The binder covered a mostly helical surface of a bacterial DNA alkylation repair protein, where exposed tryptophans and aliphatic side chains lay among acidic and basic residues.

Target: LSQDVLNELDKDMQTHAFDERNNLMDWLMANQLTKDKKKIALMESWENSPSSLQRRAFWYYQGRLRWTGQTPPDNTADLLSALEANITQEDPEVQWAMNFTAGWIGVYDEKNRARCIKLGEKTGLYKDEIVAKGCTPSYLPEFITIEVNKRHNN

Starting binder, a 90-residue miniprotein: VRLPRLLALFFRDFRRRYPDFFRAVVKMDDREAERMERAIERRVRELFGFDSRRDYRRYEQYRQILLFIRLYLRYRGDERFRRLLRRIRQ

This is the structural model for those sequences.
């Protein structure tokens, strides 16, 4: 899978419905693109790709490393700066992955937790989301507070 | 091969990983598949935000199952898709 091949796949994926293309891209990332260092390097190059799905994959991969307990690159400060600068201007499918990553940084990185909460307060992203009973909200102040509390032994 | 190529890749991978789910879903009528789709979606939402190696794997598994059911329901009327499924089921 070269960048040229991935760009052709992106053209096809962009013709799918919003949820369908995002779920296909997430599957492609988690099951195909993480298989070797060359493909990981492609995803790491996608922060500013012209493709919304490739930018989504960059962010979801970075968040998934934190979420799953893998050792991420030493790039958390750079990610937070990019989140603060860009999250409100991104396409909705990228915003979801950016918010996912900010949330899991905030849950696991105590030094940056307040910064991630503040990002959610400043942007208001997902503040008015309708959330089913028993599900955790996407709004960062609530998400981070709830998920941190789950992990503390009370 | 165009749009169906990515779908074929996903469906072959899904059959390999989750053969019991694959066999169950492709035999369901539309009403059964729609009920399962809603039930799996609820489970995915319930698992969102869990933190453990077991919990994230379960979340990803249910997301893959949900994706499979939704694609199956969407493309079940497409003749090229039905031919693909018959080849994969064998």
């Amino acid at each position: 899978l070269s960048q040229d091949v991935l760009n052709e796949l992106d053209k096809d994926m962009q013709t799918h419905a919003f949820d369908e293309r995002n779920n296909l891209m997430d599957w492609l990332m988690a099951n195909q693109l993480t298989k070797d260092k060359k493909k990981i390097a492609l995803m790491e190059s996608w922060e500013n790709s012209p493709s919304s799905l490739q930018r989504r994959a960059f962010w979801y991969y970075q968040g998934r490393l934190r979420w799953t307990g893998q050792t991420p690159p030493d790039n958390t400060a750079d990610l937070l700066s990019a989140l603060e600068a860009n999250i409100t201007q991104e396409d909705p499918e990228v915003q979801w992955a950016m918010n996912f990553t900010a949330g899991w940084i905030g849950v696991y990185d105590e030094k940056n937790r307040a910064r991630c909460i503040k990002l959610g307060e400043k942007t208001g992203l997902y503040k008015d989301e309708i959330v089913a009973k028993g599900c955790t909200p996407s709004y960062l102040p609530e998400f981070i507070t709830i998920e941190v509390n789950k992990r503390h032994n009370n | 091969v165009r749009l169906p190529r990515l779908l074929a890749l996903f469906f072959r991978d899904f059959r390999r990983r989750y053969p019991d789910f694959f066999r169950a879903v492709v035999k369901m009528d539309d009403r059964e598949a729609e009920r399962m789709e809603r039930a799996i979606e609820r489970r995915v939402r319930e698992l969102f935000g869990f933190d453990s190696r077991r919990d994230y794997r379960r979340y990803e598994q249910y997301r893959q199952i949900l994706l499979f059911i939704r694609l199956y329901l969407r493309y079940r009327g497409d003749e090229r898709f039905r031919r693909l499924l018959r080849r994969i089921r064998q």

Nothing was measured in the lab: all structures were modelled, and each effect was judged from the computed interface. Every step mutated the template, meaning the top-ranked design at that point.

## Step 1: D51G

Binder loop residue D51 lay against target W104, Y108 and R151, with a hydrogen bond to Y108 and a salt bridge to R151. D51G was predicted to be tolerated. Glycine only grazed target E147, K150 and R151, while binder E60 gained a hydrogen bond to target Y60. The aspartate's bonds appeared dispensable, and the template was unchanged.

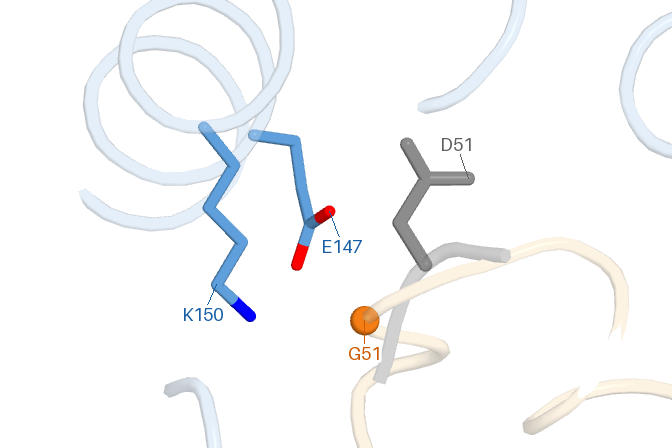
D51G near target E147 and K150, with the old binder overlaid on the new pose (old side chain gray, new residue orange, target blue). In every panel, a dashed line is a polar contact in that particular model; only those that persist from model to model count as bonds in the text.

## Step 2: D51Y

D51Y replaced the same aspartate, the partner of target Y108 and R151, with an aromatic ring. This ranked level with the template and was not kept. The tyrosine found no lasting partner, again suggesting that this side chain contributed little.

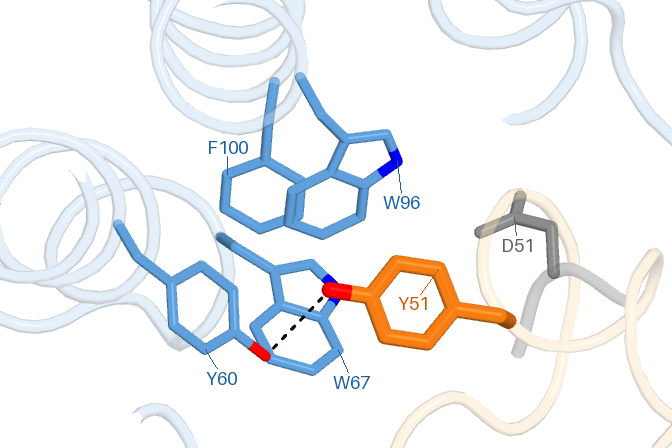
D51Y with target Y60, W67, W96 and F100, the old binder overlaid on the new pose.

## Step 3: L3I

L3, in the binder's N-terminal loop, rested on target H16. With L3I, predicted binding was essentially unchanged, and leucine stayed. Isoleucine made no consistent contact, so the H16 contact was probably peripheral.

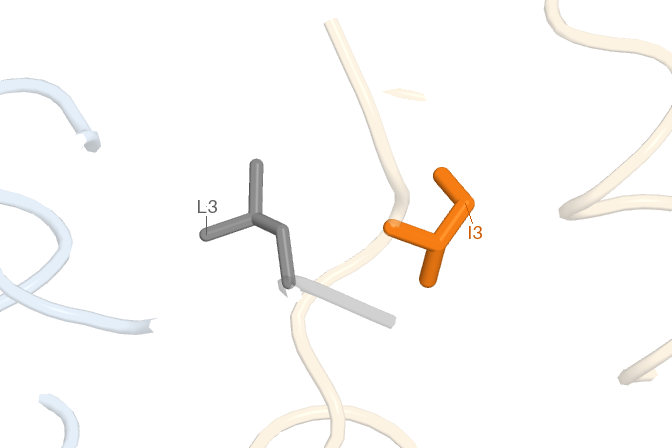
L3I, the old binder overlaid on the new pose, with no target residue near enough to draw.

## Step 4: R53A

R53, in binder helix 4, hydrogen-bonded to the backbone of target T68 and touched G69. R53A was predicted to be neutral and was set aside. Alanine lost both contacts, while binder F48 gained one with target W96. Either the arginine mattered little or that gain compensated.

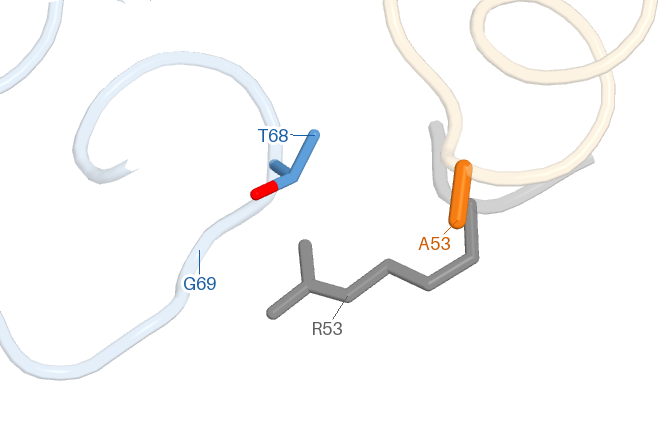
R53A beside target T68 and G69.

## Step 5: E60I

E60, also in helix 4, formed a salt bridge with target R64 and leaned on W67. E60I was predicted to weaken binding and was dropped. Isoleucine preserved the W67 contact but could not pair with R64, so the lost charge was the likely cost.

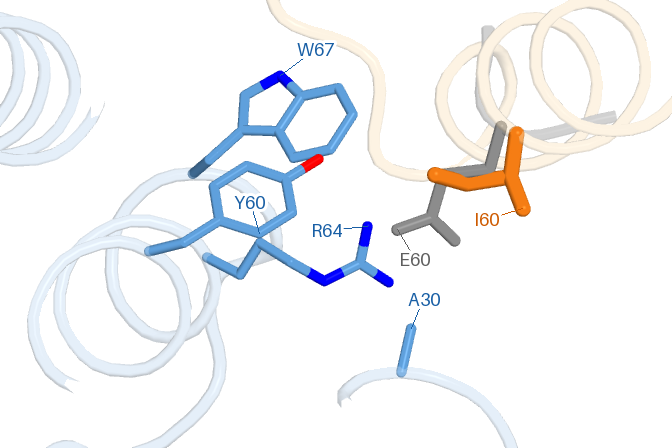
E60I among target A30, Y60, R64 and W67.

## Step 6: S52G

S52, near the start of helix 4, had no persistent target partner. S52G ranked better and became the template. Glycine brushed target W67, T68 and Y108, and neighbouring binder R53 gained a backbone-to-backbone hydrogen bond with W67. A smaller, more flexible residue may have let the main chain settle against the target.

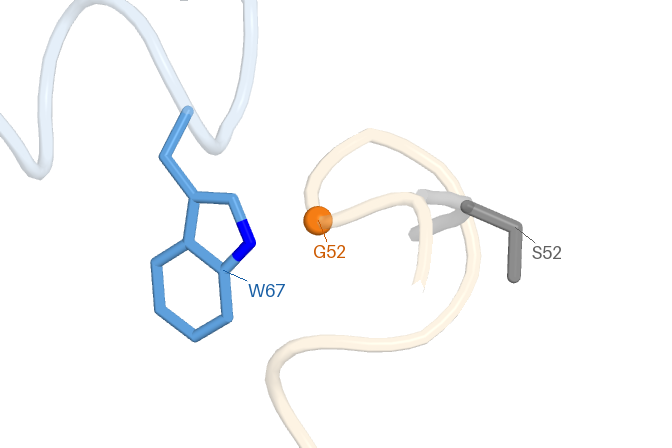
S52G near target W67, the old binder overlaid on the new pose.

## Step 7: L71Y

L71, farther along helix 4, contacted target E20. L71Y was predicted to boost binding and joined S52G in the template. The tyrosine lay against target E20, N23 and L24 and hydrogen-bonded to N23 and to both the side chain and backbone of D19. A ring tipped with a hydroxyl plausibly suited this polar patch better than leucine.

Elsewhere, binder R5 engaged target D12 and binder E60 bonded to N31, although binder R63 lost its salt bridge to D26 in this model.

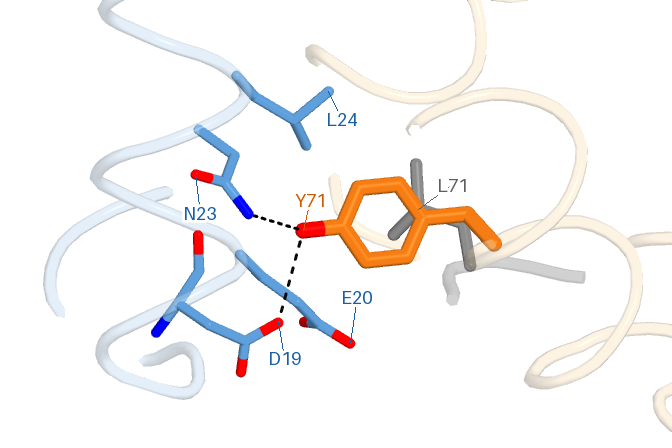
L71Y among target D19, E20, N23 and L24.

## Step 8: Y71H

Y71H put a smaller polar ring in place of the tyrosine that bonded to target D19 and N23. It ranked worse, so tyrosine remained. Histidine hydrogen-bonded to target E20 and touched L24 but lost D19 and N23, and binder L7 and F10 came away from L24. Histidine was probably too short to reproduce the tyrosine's bonds.

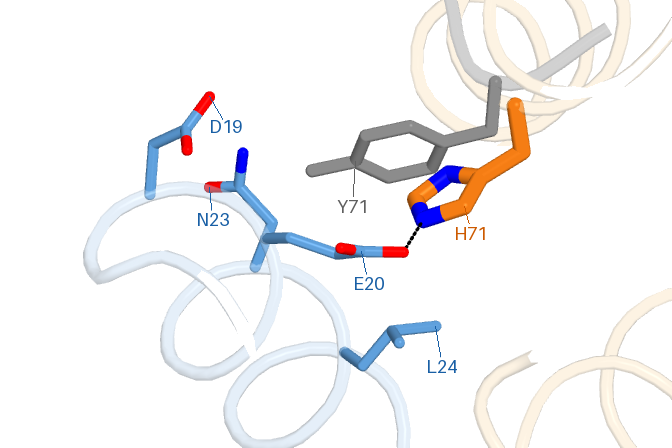
Y71H with target D19, E20, N23 and L24.

## Step 9: R45A

R45, in binder helix 3, touched the target loop residue C135. R45A had no appreciable predicted effect and was not adopted. Alanine no longer reached the target, suggesting that this outlying contact carried little weight.

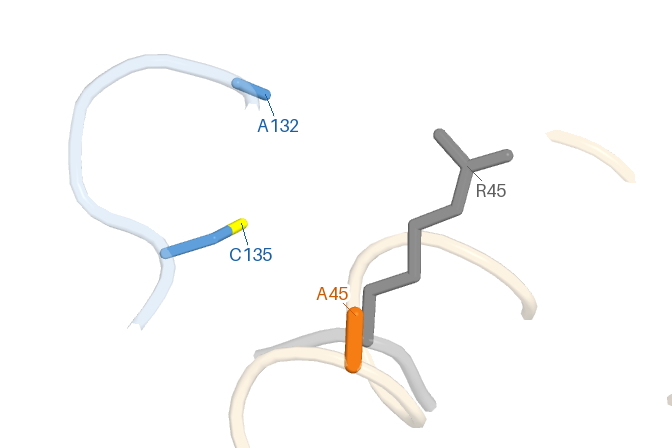
R45A near target A132 and C135.

## Step 10: L3F and F50S

Two binder loop mutations came together, L3F and F50S. In this template, L3 only skimmed target D12 and H16, and F50 lightly met W67, W104 and R151. The pair was predicted to be advantageous, and both entered the template.

F3 had marginal contact with target H16, as did S50 with R151, and binder D51 lost its hydrogen bond to Y108. These contacts did not explain the gain, and neither mutation was tried alone, so neither could be credited.

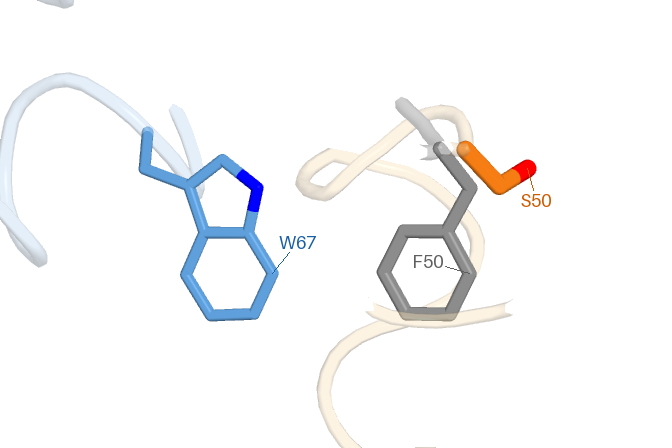
F50S near target W67.

## Step 11: L67S

L67, in the middle of helix 4, sat against target N23. L67S was predicted to diminish binding sharply and was discarded. Serine scarcely reached N23, and the binder repositioned, losing the contacts of its P4 with target L24 and its R5 with D12. Leucine's nonpolar bulk probably helped seat the helix.

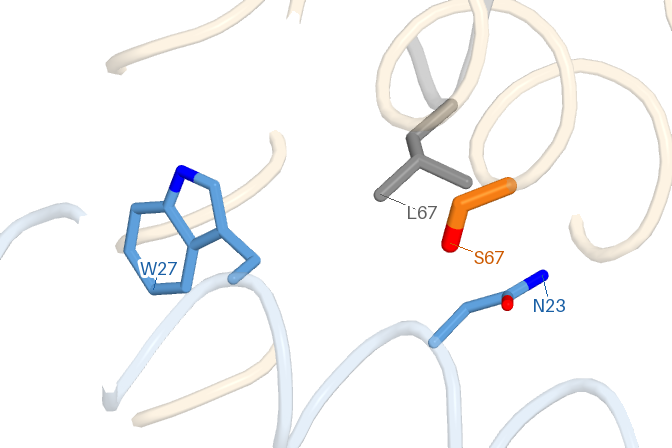
L67S beside target N23 and W27.

## Step 12: P4F

P4, in the loop before binder helix 1, nestled against target H16, E20 and L24. P4F ranked worse, and proline was retained. Phenylalanine held no stable contact, and the binder moved: its F3 met target D12 and M13, while R5 left D12 and L6 left M13. Proline's compact, rigid ring may have held this segment in register.

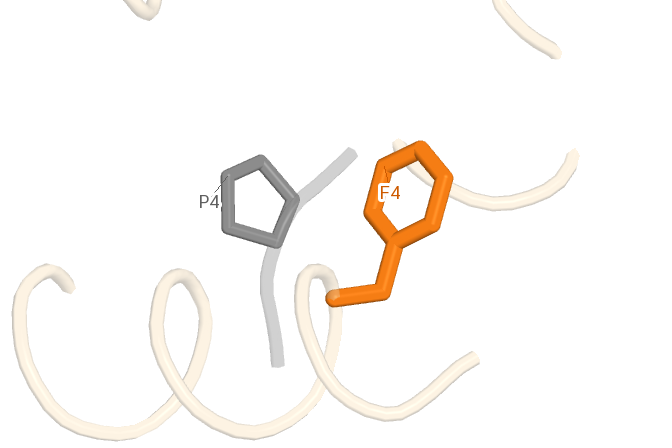
P4F, the old binder overlaid on the new pose, with no target residue within drawing range.

## Step 13: Y75V

Y75, in helix 4, lay against target E20 and hydrogen-bonded to it. Predicted binding was much weaker with Y75V, which was not kept. Valine fell short of the target, and the binder adopted a different placement, with its P4 leaving target H16 and L24 and its R5 losing the bond to D12. Tyrosine's reach and hydroxyl likely anchored this end of the interface.

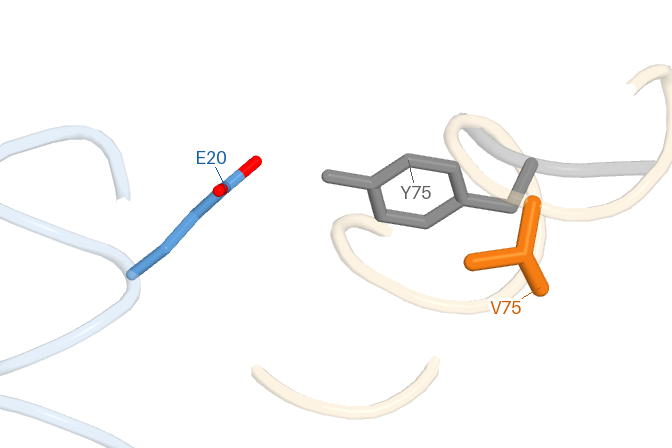
Y75V near target E20.

## Step 14: F10W

F10, in helix 1, rested against target L24 and W27. F10W was predicted to be severely damaging, leaving the template as it was. Tryptophan touched the same residues, and binder D13 gained a hydrogen bond to W27, but binder P4 lost L24 and R5 lost D12. The larger ring may have crowded the site and pried the N-terminal segment away.

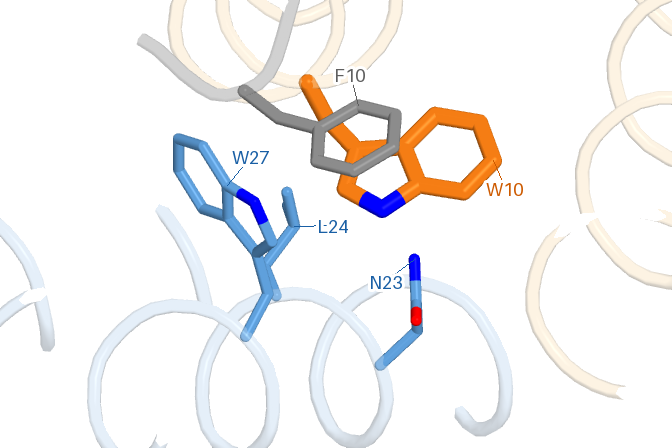
F10W with target N23, L24 and W27.

## Step 15: R74H

R74, in helix 4, formed salt bridges with target D19 and E20. R74H ranked about the same and was not carried forward. Histidine made no sustained contact; binder Y71 also lost its bonds to D19, and F10 its contact with L24. The contacts did not explain the tolerance, which cautioned against treating the D19 bonds as essential.

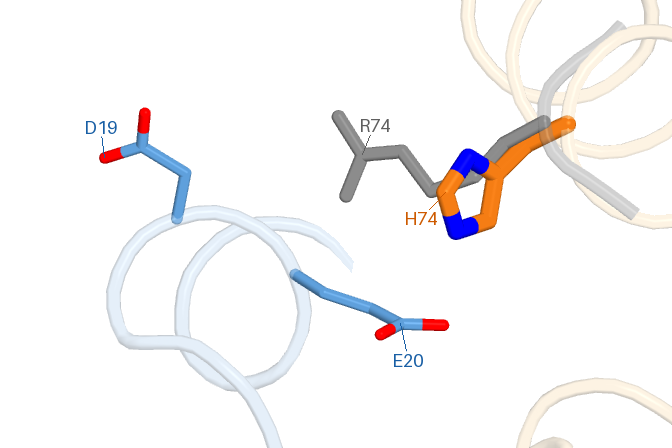
R74H near target D19 and E20.

## The final design

The best design was the step 10 template, carrying L3F, F50S, S52G and L71Y. It ranked far better than the start, and its interface was predicted with confidence.

Final binder: VRFPRLLALFFRDFRRRYPDFFRAVVKMDDREAERMERAIERRVRELFGSDGRRDYRRYEQYRQILLFIRYYLRYRGDERFRRLLRRIRQ

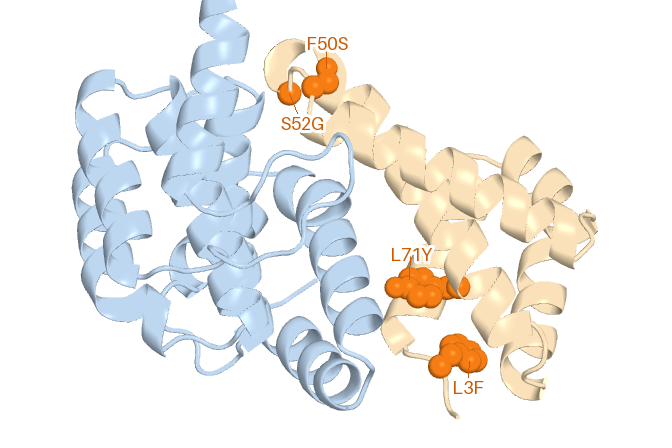
The final complex, with the target pale blue, the binder pale orange and side chains that differ from the start as orange spheres.

## What the target wants

The predictions favored closely fitted nonpolar residues along the target helix bearing N23, L24 and W27: proline at binder position 4, phenylalanine at 10 and leucine at 67. Around target D19, E20 and N23, they favored tyrosines at binder positions 71 and 75, combining a broad ring with a far-reaching hydrogen bond.

Near target R64 and W67, the preference was for glutamate at binder position 60 and glycine at 52. Binder F3 and S50 were supported only as a pair. Binder L6, F48, Y56, Y59 and R63 also lined the modelled interface but were never varied.

The changes to avoid were bulkier rings at binder positions 4 and 10, smaller side chains at 67, 71 and 75, and a nonpolar replacement for E60. The charged side chains of binder R45, D51, R53 and R74 could each be replaced at little predicted cost, so a modelled salt bridge or hydrogen bond did not by itself mark a residue as important.